Tuning a two-helix minibinder against a Bacteroidota ester cyclase

The target was an ester cyclase from Bacteroidota, or possibly one domain of it: MITDQTTDGLAKALTQQEIDTLKTFYGLFSKRDYSVIEQILAPDWQDIPLGPDQQDGPAGYKVLVQGFTEAFPDVIVNVHEIFGTHERAGVRAEMVFTHGNEFMGIPPTNQKLTIAIHEFHHLKNGRLEKTWHLEDWLTMLLQTGAWPAKSN

The starting design was a minibinder of 66 residues: SYKEVLDFLIKYRKLFLKYFEKNKENMSGYLKEILEELFKYHEEVFKEFKKFYKEIEEFEKRKKRR

Backbone model:
């Protein structure tokens, strides 16, 4: 049975292309091959929420990754789970880097930070259309000693 | 699994709000502003995650009926 056209057709699993797109998306933090960005992100891709000063769309993601990797050259993203259905994917991952430069107004602590990331994506034609993301900022604040914050 | 992610999001929201409200007057103005903005968007993100998990749940139910 061939079938992508089974009775499960509209409720299909994620395709290998969608999985590869997601791995490439997170892999930019370590591989830094920005030439692939327009292959994996739709021109009108939305990052929700946008960071401070983040431009919408693929150009904004490129600048975000470049800025983060320049500030924290050892950054990687470890993808732990990709799950979901065709065109709808959830990701459990973590960002790992040495806090060697200012981050979110917190002076460098030189600690190795691990920040849990939970993201949900809409995809179309193998490219990301929208990404909702949540990072575990509370644990980051505790690791750095910034919580409760008394810094100037 | 997606259920673990949902459980994390529910606990994270409750814990973050509790600690933020207890400590916001002791934060620097810059950090306080950043965290207020992030919390504002946390609710939007949480709402979409709940929608997504309903989709996953329905997909799993359809698989079991077959």
């Amino acid at each position: 049975m061939i079938t992508d056209q089974t009775t499960d057709g509209l409720a299909k699993a994620l395709t290998q292309q969608e999985i590869d797109t997601l791995k490439t998306f997170y892999g930019l933090f370590s591989k830094r091959d920005y030439s692939v960005i327009e292959q994996i992100l739709a021109p009108d891709w939305q990052d929700i929420p946008l960071g401070p000063d983040q431009q919408d769309g693929p150009a904004g993601y490129k600048v975000l990754v470049q800025g983060f990797t320049e500030a924290f050259p050892d950054v990687i993203v470890n993808v732990h789970e990709i799950f979901g259905t065709h065109e709808r994917a959830g990701v459990r991952a973590e960002m790992v880097f040495t806090h060697g430069n200012e981050f979110m107004g917190i002076p460098p602590t030189n600690q190795k930070l691990t920040i849990a990331i939970h993201e949900f994506h809409h995809l179309k034609n193998g490219r990301l259309e929208k990404t909702w993301h949540l990072e575990d900022w509370l644990t980051m604040l505790l690791q750095t000693g910034a919580w409760p914050a008394k810094s100037n | 699994s997606y259920k673990e992610v949902l459980d994390f999001l529910i606990k994270y929201r409750k814990l973050f709000l509790k600690y933020f409200e207890k400590n916001k007057e002791n934060m620097s103005g810059y950090l306080k502003e950043i965290l207020e903005e992030l919390f504002k968007y946390h609710e939007e993100v949480f709402k979409e995650f709940k929608k997504f998990y309903k989709e996953i749940e329905e997909f799993e139910k359809r698989k079991k009926r077959r």

The site centred on target strands carrying Phe83, His118, Phe120, Trp132, His133 and Leu134. Beside them lay a hydrophobic patch of Trp137, Leu138, Leu141 and Trp147, with loops around Ala11, Pro49 and Met104 completing the surface. The binder laid two helices across this site. All effects on binding described here, like the structures behind them, were computed rather than measured. Each mutant made one change to the current lead, the best design up to that point, and was compared with it.

1. Y41F, in the second helix, left predicted binding about the same. Phenylalanine rested against target Pro49 just as tyrosine had, suggesting that the hydroxyl contributed little. The starting design remained the current lead.

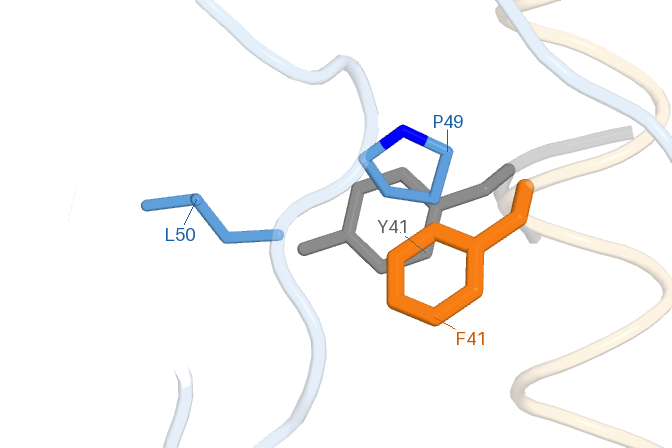
Y41F near target Pro49 and Leu50, with the old side chain gray, the new one orange and target residues blue. These views use one predicted model apiece and draw its polar contacts as dashes; some don't hold up in repeat predictions, and the text doesn't count them.

2. Y41Q was predicted to boost binding and became the current lead. Glutamine kept the contact with target Pro49, reached Leu134, and hydrogen-bonded to Glu135 and to both the side chain and backbone of His133. An amide can donate and accept hydrogen bonds, so it probably satisfied polar groups that neither aromatic ring had engaged.

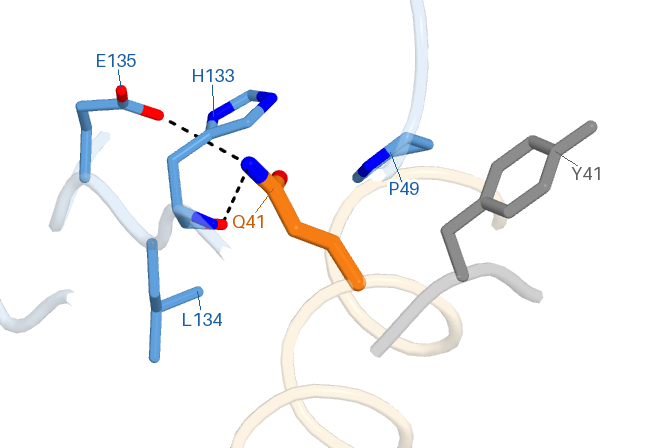
Y41Q with target Pro49, His133, Leu134 and Glu135.

3. E48D, in the second helix, ranked lower. The shorter acid still touched target Trp132 and even gained a hydrogen bond to it, but binder Gln41 lost its bonds to target His133. Keeping the charge was not enough, so glutamate's reach may have mattered.

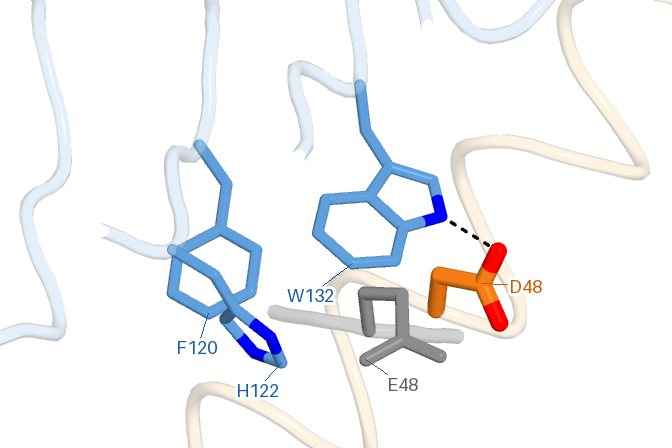
E48D with target Phe120, His122 and Trp132.

4. Y30I, early in the second helix, had a neutral predicted effect and was not kept. Tyrosine had leaned on target Met104, whereas isoleucine found no lasting partner. That contact appeared dispensable.

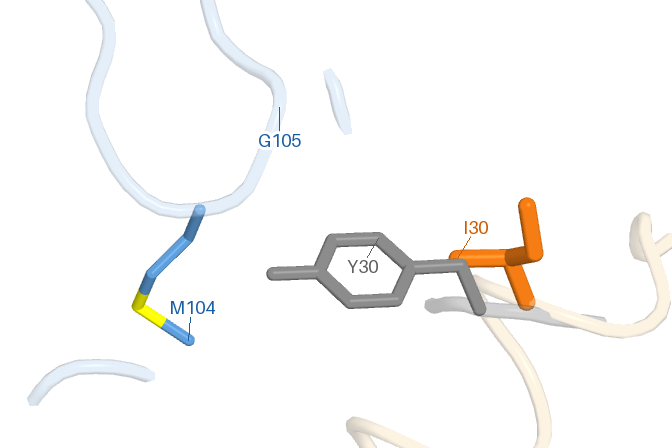
Y30I beside target Met104 and Gly105.

5. N26Y, in the loop between the helices, gave a poorer predicted binder. Asparagine had only grazed target Ala149, and tyrosine merely brushed target Lys150. These contacts did not explain the decline, though asparagine often suits the backbone shapes of turns.

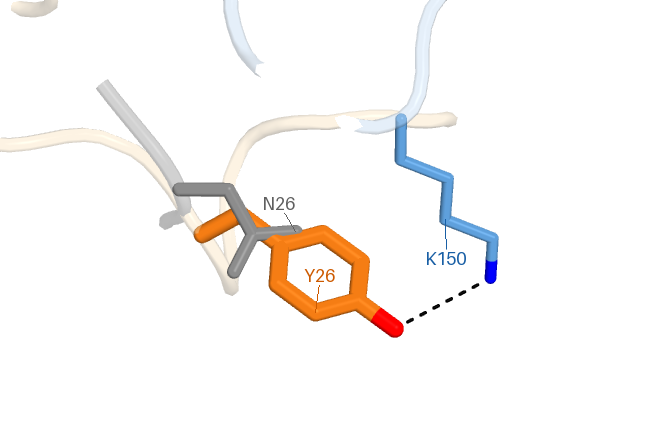
N26Y near target Lys150.

6. Y2W, at the start of the first helix, ranked level with the current lead and was set aside. Both rings lay against target Phe83. Neither the larger ring nor new hydrogen bonds elsewhere, to target His122 and Thr85, brought a net advantage.

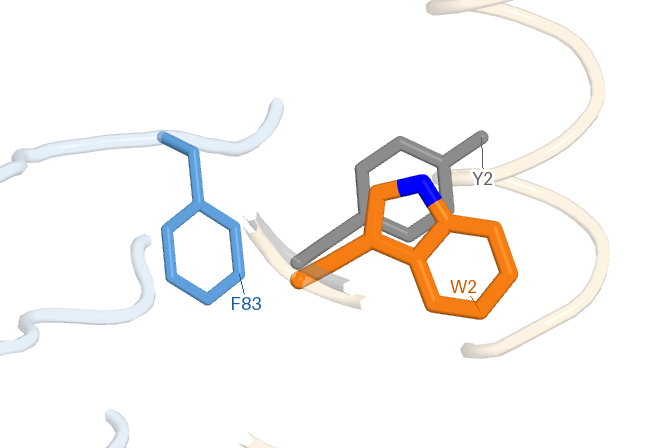
Y2W beside target Phe83.

7. Y30G left predicted binding essentially unchanged, and the current lead stayed. Removing the side chain gave up target Met104, again at no evident cost. Binder Gln41 also lost its bonds to target His133, a warning against blaming any decline on those bonds alone.

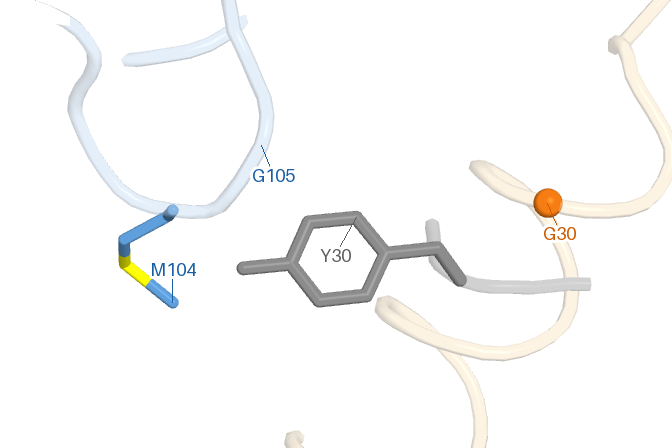
Y30G with target Met104 and Gly105.

8. I34F, in the second helix, ranked about the same and was not adopted. Isoleucine had touched only target Met104, while phenylalanine also reached Pro52 and Trp137. However, the binder's N-terminal end lost contacts with target Glu81, Phe83 and Arg92, so gains and losses may have cancelled.

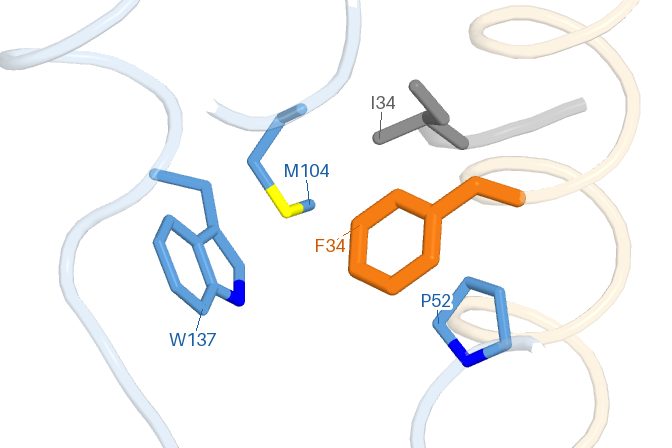
I34F among target Pro52, Met104 and Trp137.

9. L9K, in the first helix, was predicted to diminish binding sharply. Leucine had made only a glancing contact with target Leu134, and the mutant could not be placed reliably on the target, leaving its contacts unknown. A charge may have been costly so close to hydrophobic surface, or may have disturbed the binder's own packing.

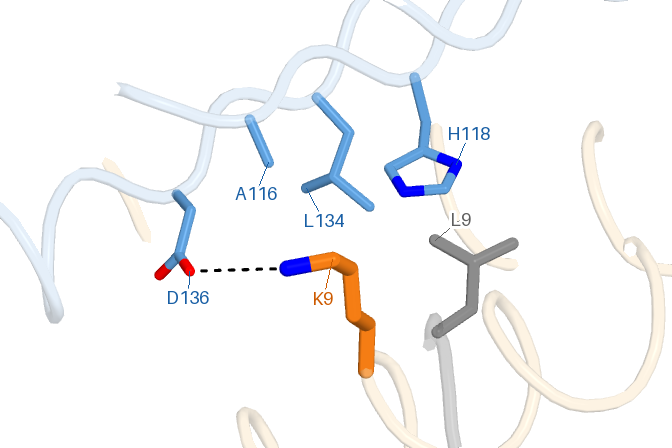
L9K with target Ala116, His118, Leu134 and Asp136.

10. F59E, late in the second helix, had a negative predicted effect. The ring had covered target Ala11, Lys12, Ala13 and Thr85, and glutamate held on to none of them. This stretch of the site seemed to favor a broad nonpolar face over an acid, despite the nearby lysine.

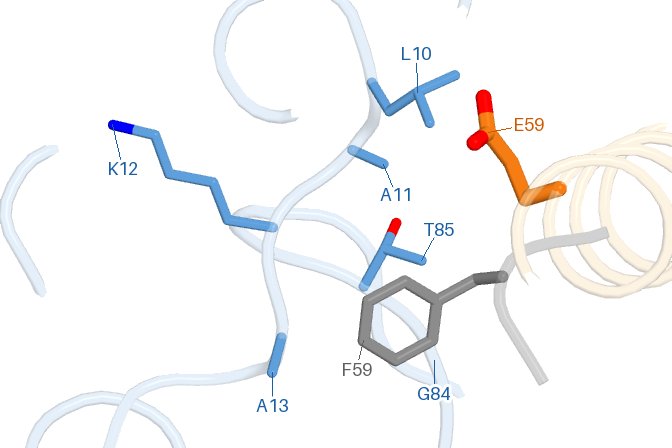
F59E with target Leu10 to Ala13, Gly84 and Thr85.

11. F16H, in the first helix, ranked lower. Histidine preserved phenylalanine's contact with target Leu138 and added a hydrogen bond to its backbone, while binder Glu55 lost its salt bridge to target Arg88. The new bond perhaps failed to repay the cost of putting a polar ring against a hydrophobic patch.

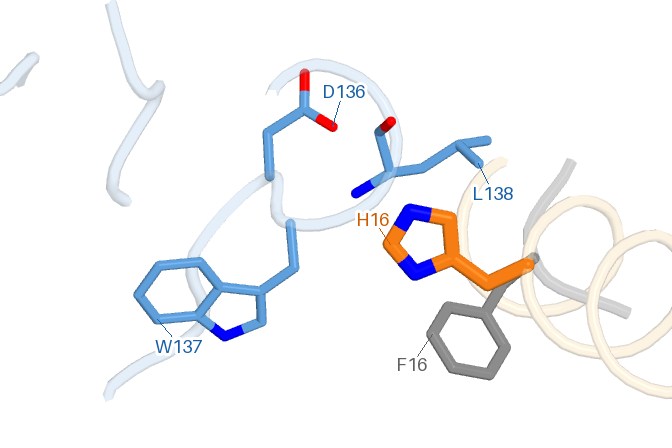
F16H near target Asp136, Trp137 and Leu138.

12. Y19W, a turn further along, was a poorer predicted binder. Tyrosine had met target Leu142 and Trp147; tryptophan kept Trp147 but traded Leu142 for Leu138 and Leu141. Binder Leu35 lost its hold on target Leu141 and Trp147, suggesting that the bulkier ring crowded out a neighbor.

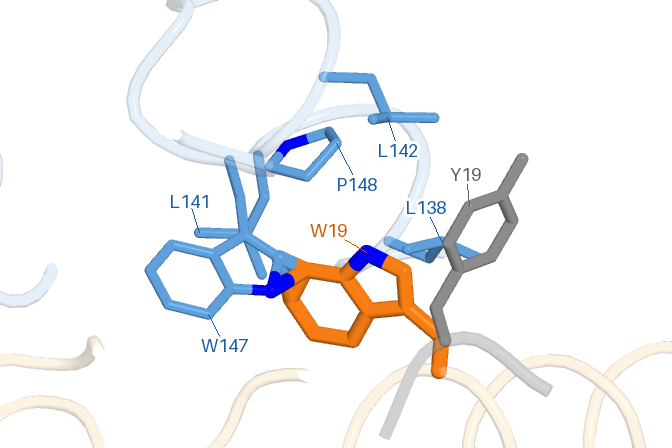
Y19W among target Leu138, Leu141, Leu142, Trp147 and Pro148.

13. E48K was predicted to diminish binding. Lysine retained target Trp132 and added Phe120, but the binder lost its salt bridge to target Arg88 and its hydrogen bonds to target His133. Taken with E48D, this suggested that both length and charge counted here.

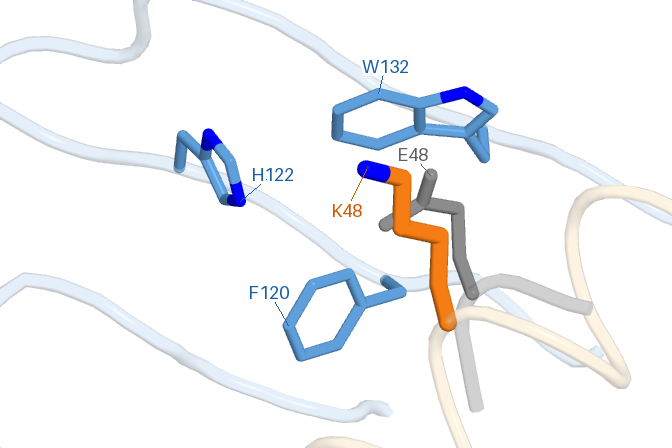
E48K with target Phe120, His122 and Trp132.

14. H42I, in the middle of the second helix, ranked far higher and joined Y41Q in the current lead. Histidine had sat against target Leu134, which isoleucine hardly reached, so direct contact did not explain the gain. Elsewhere, binder Leu9, Leu38 and Glu44 picked up target Phe120, Leu138 and Ile48, respectively, although binder Gln41 lost its bonds to target His133. A nonpolar side chain here may have helped the two helices settle together onto the site.

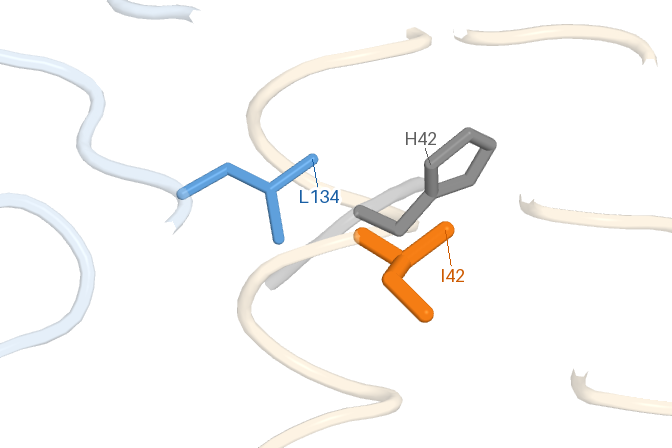
H42I beside target Leu134.

15. Q41N had a negative predicted effect. Glutamine had been resting against target Pro49 and His133; asparagine kept Pro49 and exchanged the His133 packing for a hydrogen bond to its backbone. Binder Val45 also lost touch with target His133. Being one carbon shorter, this amide probably fitted the gap less well.

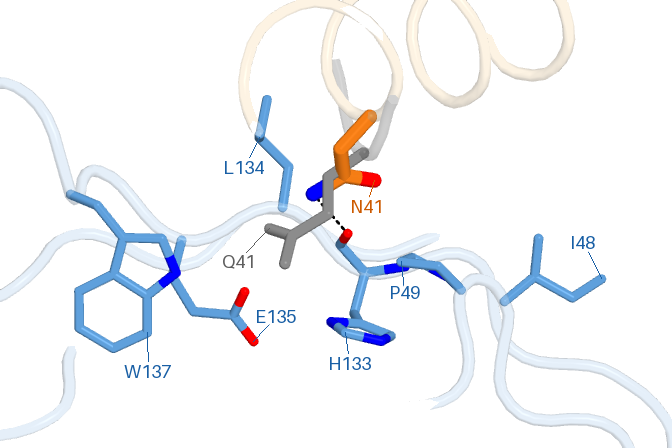
Q41N with target Ile48, Pro49, His133 to Glu135 and Trp137.

16. E37Y, in the second helix, was a better predicted binder and was carried into the current lead. Glutamate had only skimmed target Pro52. Tyrosine lay along the target loop from Pro49 to Pro52 and hydrogen-bonded to the Pro49 backbone and to His133, while binder Gln41 again bonded to target His133 and Glu135. A flat ring with a polar tip plausibly suited this proline- and glycine-rich loop and steadied the neighboring network.

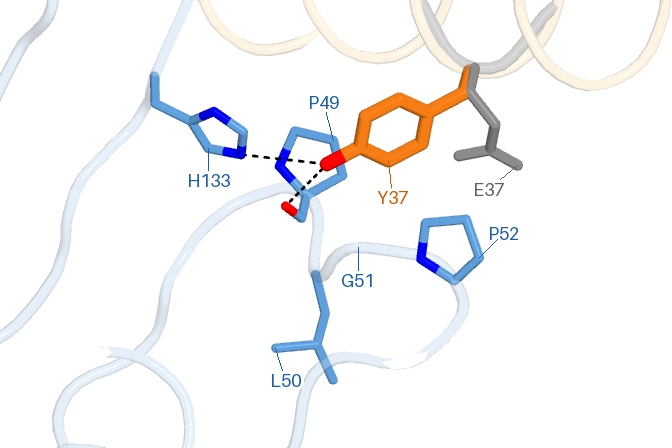
E37Y with target Pro49 to Pro52 and His133.

17. S1G, at the N-terminus, made no appreciable difference to predicted binding and was not retained. Both residues bonded to target Glu81 through their own backbone, which presumably made the side chain unnecessary.

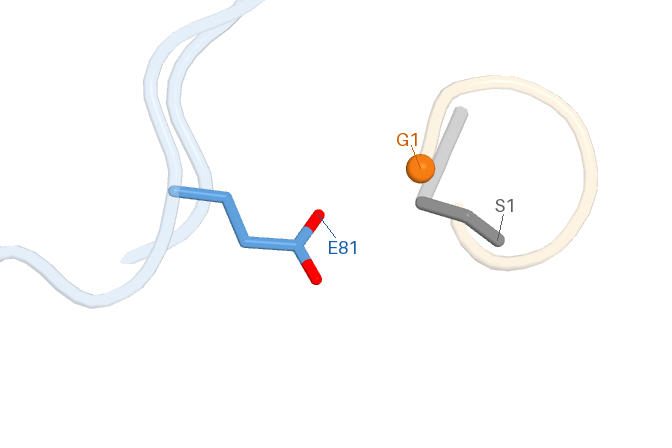
S1G near target Glu81.

18. F49S, in the second helix, ranked alongside the current lead without replacing it. Phenylalanine had touched target Phe83 and Phe120, and serine kept only the latter. Binder Glu48 also came against target Phe120, perhaps making up for some of the missing ring.

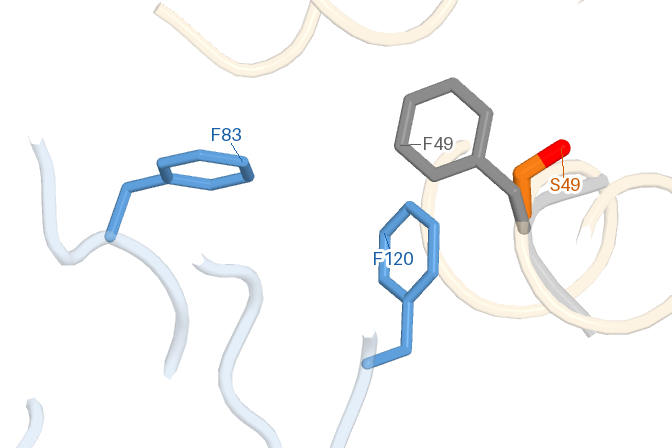
F49S with target Phe83 and Phe120.

19. L31Q, early in the second helix, was neutral in its predicted effect and was left out. Glutamine lay against target Trp147 as leucine had, so this position seemed to tolerate a polar group. Elsewhere, binder Tyr19 and Asn23 lost target Trp147, while binder Glu4 gained a salt bridge to target Arg92.

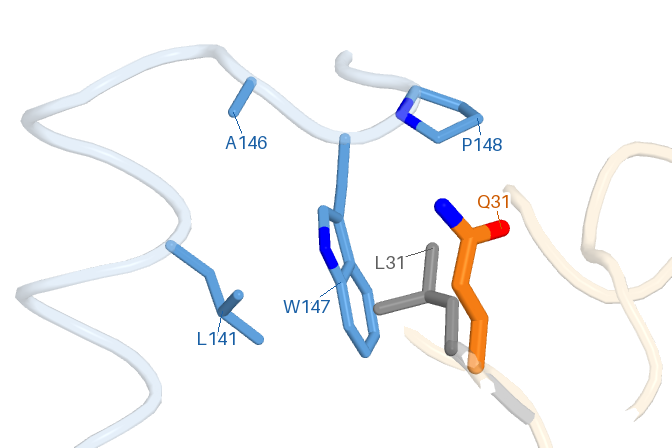
L31Q among target Leu141, Ala146, Trp147 and Pro148.

The best design overall carried E37Y/Y41Q/H42I. It ranked far higher than the start, and its interface was predicted with confidence.

Its sequence was: SYKEVLDFLIKYRKLFLKYFEKNKENMSGYLKEILEYLFKQIEEVFKEFKKFYKEIEEFEKRKKRR

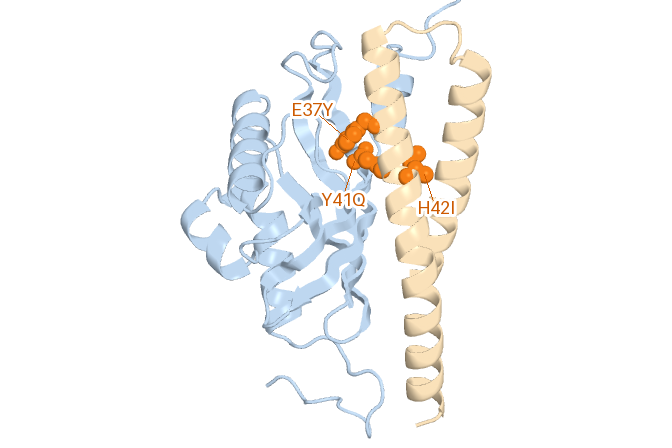
The final complex, with the target pale blue, the binder pale orange and the side chains of E37Y/Y41Q/H42I as orange spheres.

So what did this target want from a binder? The predictions favored three features in the middle of the second helix: Tyr37 to cover the target's Pro49 loop, Gln41 to reach target His133 and Glu135, and nonpolar Ile42, whose large benefit appeared indirect. Around these, they favored keeping binder Leu9 near target Phe120, binder Phe16 and Tyr19 on the target's hydrophobic patch, binder Glu48 against target Trp132, and binder Phe59 on the target's Ala11 loop. Binder Val5, Tyr12, Val45 and Phe52 also made broad contacts, but were never varied.

Binder positions 1, 2, 30, 31, 34 and 49 tolerated the changes tried. The predictions argued against charged or polar replacements at 9, 16 and 59, bulkier rings at 19 and 26, shorter side chains at 41 and 48, and a reversed charge at 48. An added hydrogen bond was no guarantee of better predicted binding; the changes that ranked higher seemed to suit both the target surface and their neighbors in the binder.